Side-chain swaps in a nanobody against a DUF5666 domain protein

The starting design is a nanobody (VHH) modelled against a DUF5666 domain-containing protein from Thermodesulfobacteriota. Every structure and binding effect described here is computed, not measured.

Target: MTGLFFLAALCALCPGGRPAWASGDDIRPIRTGVSVSGVVQDDYTEGLLLAADDGTVYLVITPEEVTLEEEEAFHSKNRGTRVTFMGDVYQDEEGSLSLFVKSLP

Starting nanobody: QVQLQESGGGLVQSGGSLRLSCAASRNSFRPYSWGWYRQAPGNQRELVASIRGKGITNYVDSVKGRFTISRDIAENTVYLQMNSLNPEDTAVYYCKGIFAQEYRLKAYWGKGTQVTVSS

Backbone model:
């Protein structure tokens, strides 16, 4: 009842042979490499929102190197204006849409 | 690598309250989204509450009005305030963080914390 039984109980034996928390699980975008144009919303209480020309509202997600302060500055400068973002579209379990951009334009 | 650390679970009587916390490791970037999930014995893991952006929240119907998800952006920590607990809330609670890394979104999970609600 020794080592073999405990190896199966350790998360280190999860699919892929590494702990589930070690590298994160990739989330698949539903569309890649899209250009989305729309109006940056005035209201920032829910985050950086883009109302696209087709009526879809996206939560804009910025890359890891963009600080919260940089995002806030971008919003302050661009709210109410038309902007074009390039990025990938994600949808969460509740069906809400987000646009992951490579950089703030 | 991101590490998520849960705390605040335990044993509580029906009608009681608990507050769960989950902190991301100090060198992590901020997640775009947090979620709390639970798994009772014999059941699949289910979403309980989520928070994304600056404060867009969602809750499963069975906890609306009783549970509140919140976060501290500066401490990179998410919370679940659980009020009016009943035995059906007994489960292992897991936090999930979604991070923008390596030009994609990645999900990380905590190890879980047990919540037991006695009658």
């Amino acid at each position: 009842m020794t080592g073999l039984f405990f190896l199966a109980a350790l998360c280190a034996l999860c699919p892929g042979g590494r702990p589930a928390w070690a590298s994160g699980d990739d989330i698949r975008p539903i569309r890649t490499g899209v250009s989305v144009s729309g109006v940056v919303q005035d209201d920032y209480t829910e985050g950086l929102l883009l109302a696209a020309d087709d009526g879809t509202v996206y939560l804009v997600i910025t890359p890891e190197e963009v600080t919260l302060e940089e995002e806030e500055a971008f919003h302050s400068k661009n709210r109410g204006t038309r902007v074009t973002f390039m990025g990938d579209v994600y949808q969460d379990e509740e069906g809400s849409l987000s646009l992951f951009v490579k950089s703030l334009p | 690598q991101v590490q998520l650390q849960e705390s605040g679970g335990g044993l509580v009587q029906s009608g009681g309250s608990l507050r769960l916390s989950c902190a991301a490791s100090r060198n992590s970037f901020r997640p775009y989204s947090w979620g709390w999930y639970r798994q009772a014995p014999g059941n699949q893991r289910e979403l309980v509450a989520s928070i994304r952006g600056k404060g867009i929240t969602n809750y499963v119907d069975s906890v609306k009005g009783r549970f509140t998800i919140s976060r501290d952006i500066a401490e990179n920590t998410v919370y679940l305030q659980m009020n009016s607990l009943n035995p059906e809330d007994t489960a292992v609670y897991y936090c999930k963080g979604i991070f923008a890394q390596e030009y994609r979104l990645k999900a990380y999970w905590g190890k879980g914390t047990q919540v037991t609600v006695s009658s």

Numbering runs sequentially along each chain. The binder's CDR3 lies along target residues S23 to I27, CDR1 reaches I61, E64 and L68, and CDR2 meets the Y44 to G47 loop and D92 to S96. Each trial makes its swaps in the parent, the best binder so far.

1. Problem: Binder L105 touches target I27, I61 and Y90. Does L to V at position 105 strengthen binding? Solution: No, predicted binding stays about the same, and the parent stands. Valine keeps the backbone hydrogen bond to target I27 and trades I61 for F100, so a smaller aliphatic group seems adequate.

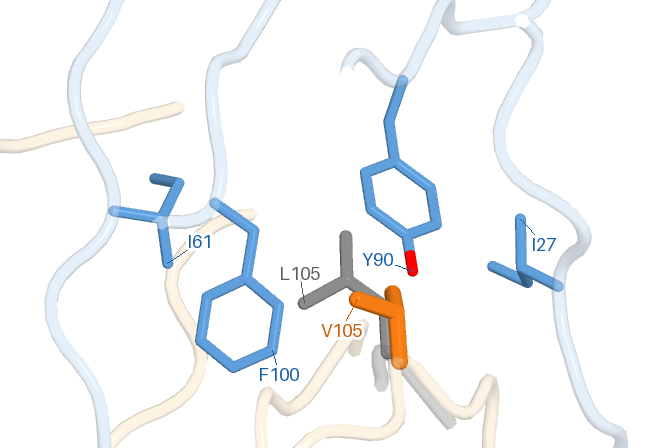
L to V at position 105 near target I27, I61, Y90 and F100, with the old side chain gray, the new orange and the target blue. Dashes in these pictures mark polar contacts in a single prediction; the text goes by what most predictions agree on, which may be fewer bonds.

2. Problem: Binder K54 lies against target Y44 to G47, hydrogen-bonding backbone to backbone with E46. Could K to Y at position 54 weaken the interaction? Solution: Unlikely; it is predicted to strengthen it greatly, and this design becomes the parent. Tyrosine keeps the backbone bond and adds a hydrogen bond to target E71, while binder R30 gains bonds to target T62 and E71. The ring probably covers the loop while placing its hydroxyl by the carboxylate.

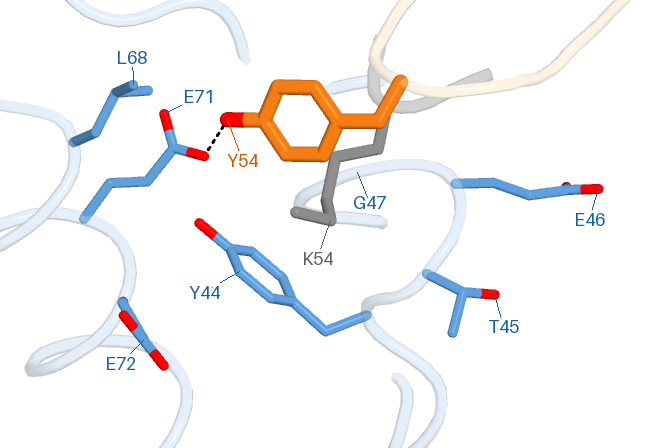
K to Y at position 54 near target Y44, E46 and E71.

3. Problem: Binder A100 touches target F100, and binder A107 meets target D25 and I27. Which direction does binding move with A to L at position 100 and A to Y at position 107? Solution: Sharply downward in the prediction. Leucine reaches target P63 and tyrosine adds bonds to G24 and D25, but binder R30 loses its salt bridge. Either bulkier residue may shift the fit.

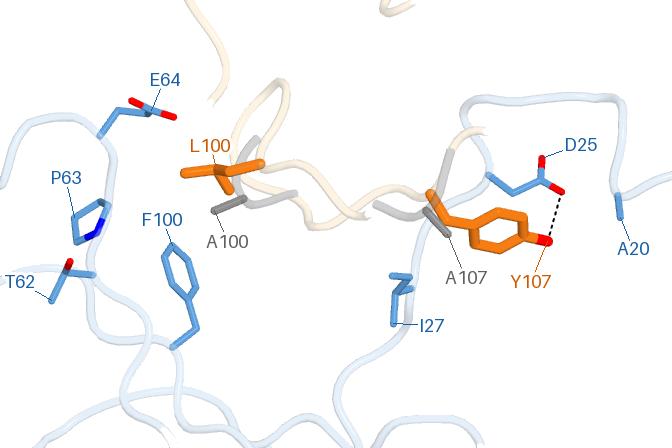
A to L at position 100 and A to Y at position 107 near target D25, I27, P63 and F100.

4. Problem: Binder F29 touches target E64, and binder Y103 contacts target P63 and E65. Could you check whether F to I at position 29 with Y to W at position 103 beats the parent? Solution: No, they are predicted to be on par, so the parent stays. Isoleucine only grazes target E64, and tryptophan exchanges target E65 for K102. Neither original side chain appears essential.

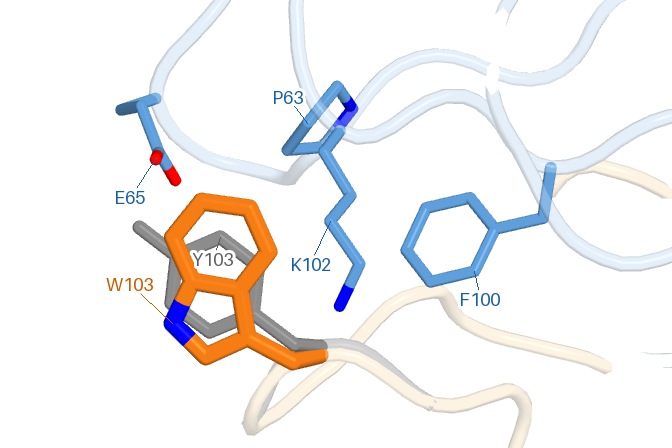
Y to W at position 103 near target P63, E65 and K102.

5. Problem: Binder N58 hydrogen-bonds to target E94, and binder A107 meets target D25 and I27. With N to K at position 58 and A to T at position 107, is binding tighter or looser? Solution: Looser, the prediction says. Lysine bonds to target S96 instead of E94, and threonine loses target I27. Either change could be responsible.

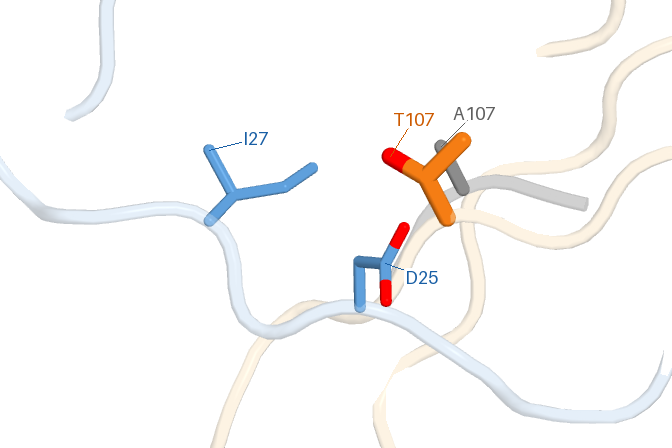
A to T at position 107 near target D25 and I27.

6. Problem: Binder R52 forms a salt bridge with target D92 and bonds to L97 and S98; binder A100 touches target F100. How does R to S at position 52 with A to V at position 100 fare? Solution: It is predicted to fare far worse. Valine still meets target F100, but serine makes no lasting contact. Losing arginine's charge and reach is the likelier cause, though the swaps are not tested separately.

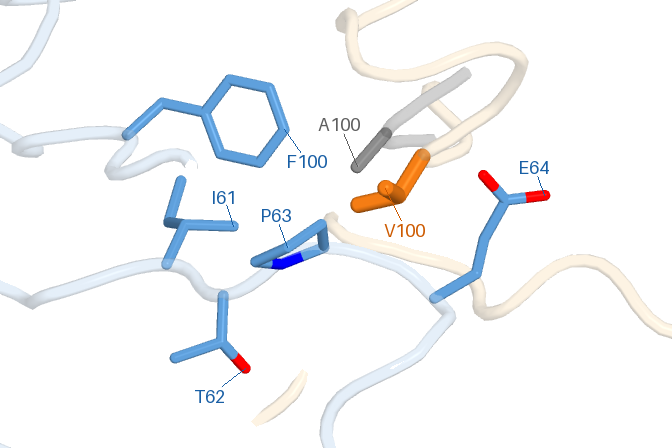
A to V at position 100 near target P63 and F100.

7. Problem: Binder F29 touches target E64, and binder R52 pairs with target D92. Does F to Y at position 29 with R to N at position 52 strengthen binding? Solution: No, predicted binding gets weaker. Tyrosine keeps the E64 contact, and asparagine hydrogen-bonds to target D92 and S96. Neutral bonds may be a poor substitute for the salt bridge.

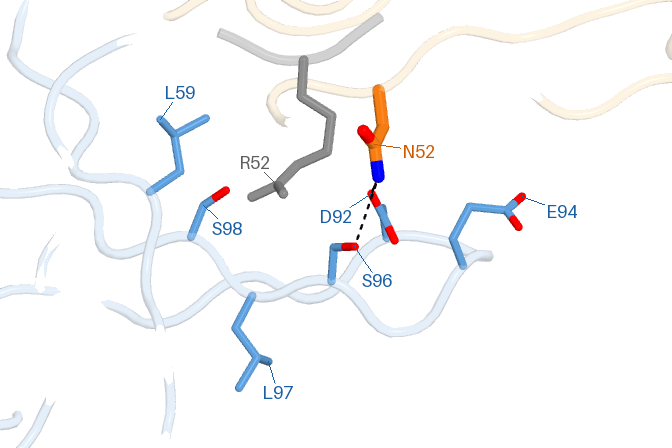
R to N at position 52 near target D92, S96 and S98.

8. Problem: Binder Y32 touches target I61 and hydrogen-bonds to T62, while binder R104 only brushes target D26, Y90 and F100. Could Y to F at position 32 with R to S at position 104 weaken the interaction? Solution: Yes, it is predicted to. Phenylalanine rests on target L59 and I61 without bonding to T62, and serine stays marginal. A ring stripped of its hydroxyl may fit poorly here, or the lost positive charge may matter.

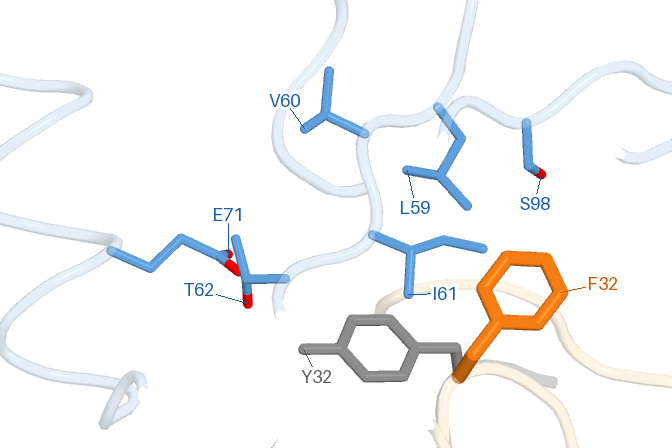
Y to F at position 32 near target L59, I61 and T62.

9. Problem: Binder F29 touches target E64, and binder Y54 spans the target's E46 loop and E71. Which direction does binding move with F to V at position 29 and Y to K at position 54? Solution: Steeply downward, as modelled. Valine hardly reaches target E64, and lysine keeps the loop but loses the E71 bond. This mirrors trial 2, pointing to the missing tyrosine.

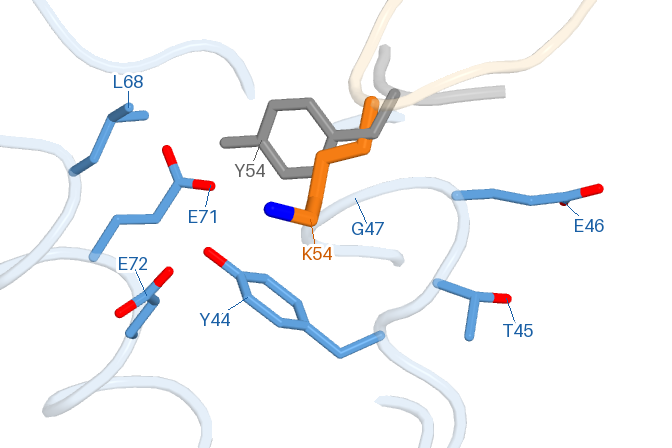
Y to K at position 54 near target Y44, E46 and E71.

10. Problem: Binder L105 sits among target I27, I61 and Y90. Could you check whether L to F at position 105 makes a better binder? Solution: No, it is predicted to be much poorer. Phenylalanine keeps those neighbours and adds target F100, so its contacts do not explain the drop. The rigid ring may be too bulky.

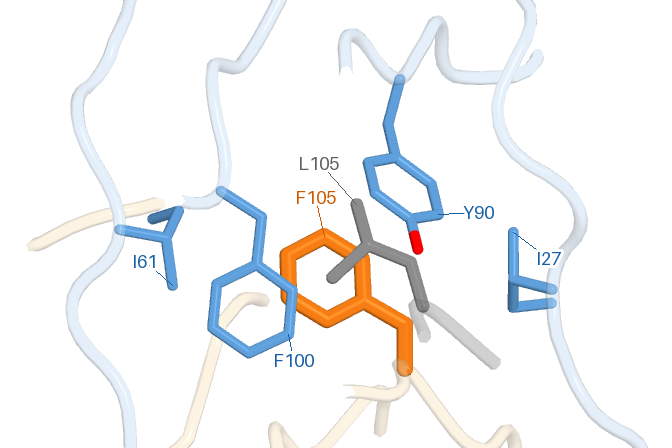
L to F at position 105 near target I27, I61, Y90 and F100.

11. Problem: Binder Y32 meets target I61 and T62, and binder R52 engages target D92, L97 and S98. With Y to S at position 32 and R to P at position 52, is binding tighter or looser? Solution: Much looser in the prediction. Serine retains only target I61, and proline scarcely reaches D92. Once more a loss accompanies removal of the arginine, although the serine could contribute.

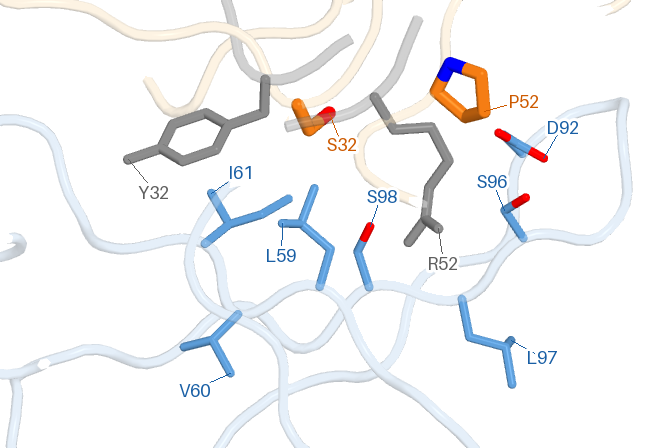
Y to S at position 32 and R to P at position 52 near target I61, D92 and S98.

12. Problem: Binder Y32 meets target I61 and T62, and binder Y103 meets target P63 and E65. How does Y to S at position 32 with Y to G at position 103 fare? Solution: It is predicted to fare better, and both swaps enter the parent. Serine keeps target I61, glycine makes almost no contact, and the binder's L105 backbone gains a bond to target Y90. Shedding the rings may let the loops settle, though neither swap earns credit alone. The result also casts suspicion on the proline in trial 11.

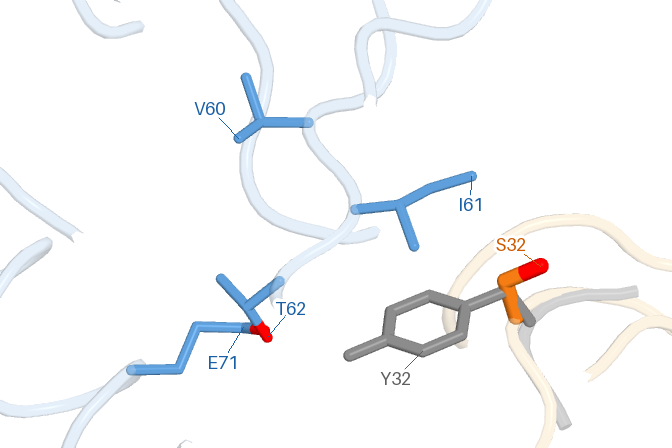
Y to S at position 32 near target I61 and T62.

13. Problem: Binder Y54 contacts the target's E46 loop, L68 and E71, while binder K106 skims target D25 to I27. Does Y to R at position 54 with K to P at position 106 strengthen binding? Solution: No, predicted binding is far weaker. The complex cannot be modelled reliably, so no contacts explain it. Losing the tyrosine or constraining the CDR3 backbone could each be costly.

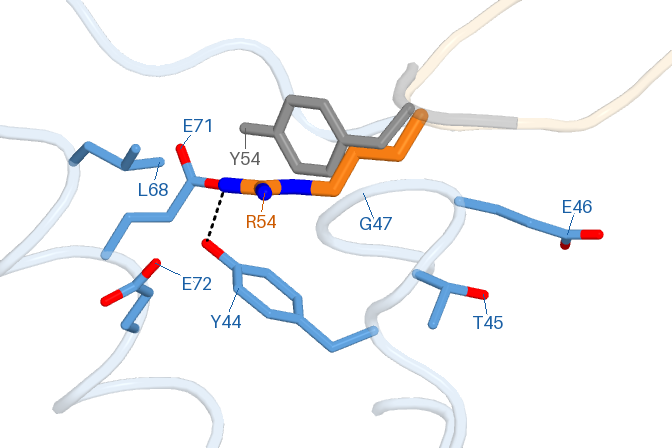
Y to R at position 54 near target Y44, E46 and E71.

14. Problem: Binder L105 now touches target I27, I61, Y90 and F100. Could L to R at position 105 weaken the interaction? Solution: Yes, a large loss is predicted. Arginine keeps the backbone bond to target I27 but no longer nestles against I27 or I61. A long, charged side chain probably suits this hydrophobic patch badly.

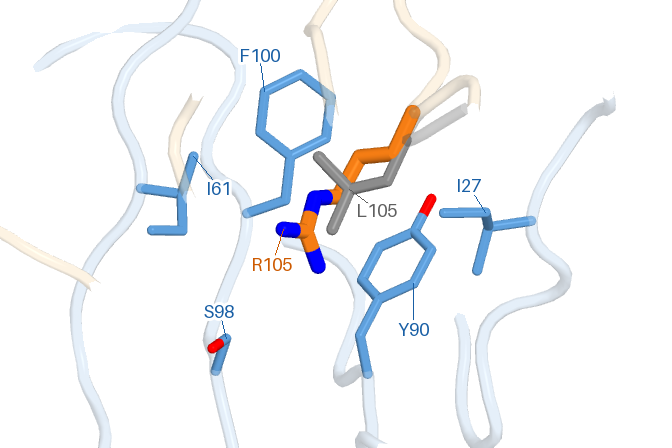
L to R at position 105 near target I27, I61, Y90 and F100.

15. Problem: Binder F29 touches target E64, and binder A100 touches target F100. Which direction does binding move with F to P at position 29 and A to P at position 100? Solution: Upward in the prediction, and both swaps join the parent. Both contacts persist, and binder P100 adds target P63. Proline restricts the backbone, so either swap may steady its loop in a fitting shape.

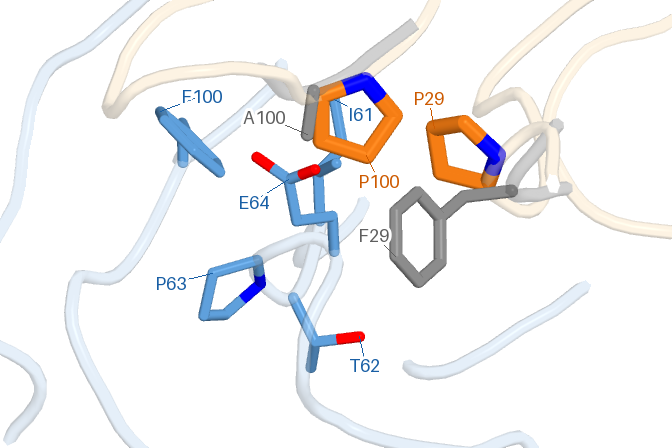
F to P at position 29 and A to P at position 100 near target P63, E64 and F100.

16. Problem: Binder Q101 lies at the fringe of target S23 and E64. Could you check whether Q to G at position 101 beats the parent? Solution: No, they are predicted to be on par, and the parent stays. Glycine only grazes target E64, suggesting that the glutamine contributes little.

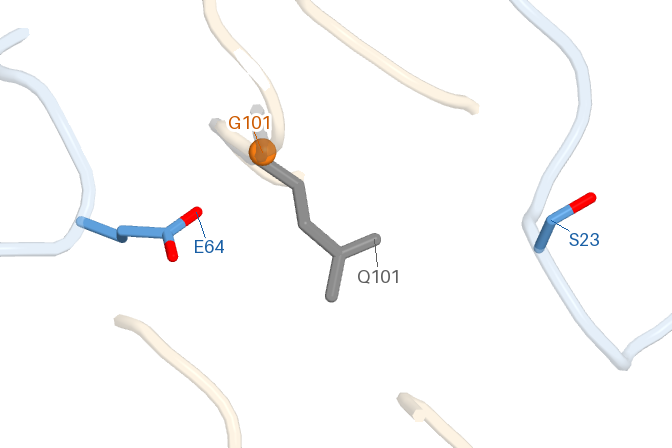
Q to G at position 101 near target S23 and E64.

The best design comes from trial 15 and carries P29, S32, Y54, P100 and G103. It is predicted to bind far better than the start, with a confidently modelled interface.

Final nanobody: QVQLQESGGGLVQSGGSLRLSCAASRNSPRPSSWGWYRQAPGNQRELVASIRGYGITNYVDSVKGRFTISRDIAENTVYLQMNSLNPEDTAVYYCKGIFPQEGRLKAYWGKGTQVTVSS

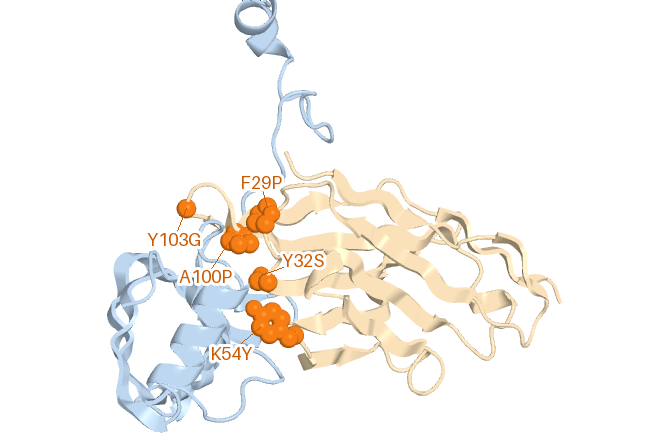
The final complex, with the target pale blue, the binder pale orange and the changed side chains as orange spheres.

The predictions favor a binder with tyrosine at position 54, bridging the target's E46 loop and E71, and arginine at 52, pairing with target D92. Position 105 does best with leucine or valine against the target's hydrophobic patch around I27 and Y90. The best design also keeps R30 against target E71, N58 against E94, and the backbone bonds from CDR3 to target D25 and I27.

Small residues at binder positions 32 and 103 are favored as a pair, as are prolines at 29 and 100. The predictions argue against replacing binder R52 or Y54, and against phenylalanine or arginine at 105. Enlarging binder A107 also looks risky, though that evidence comes only from paired swaps.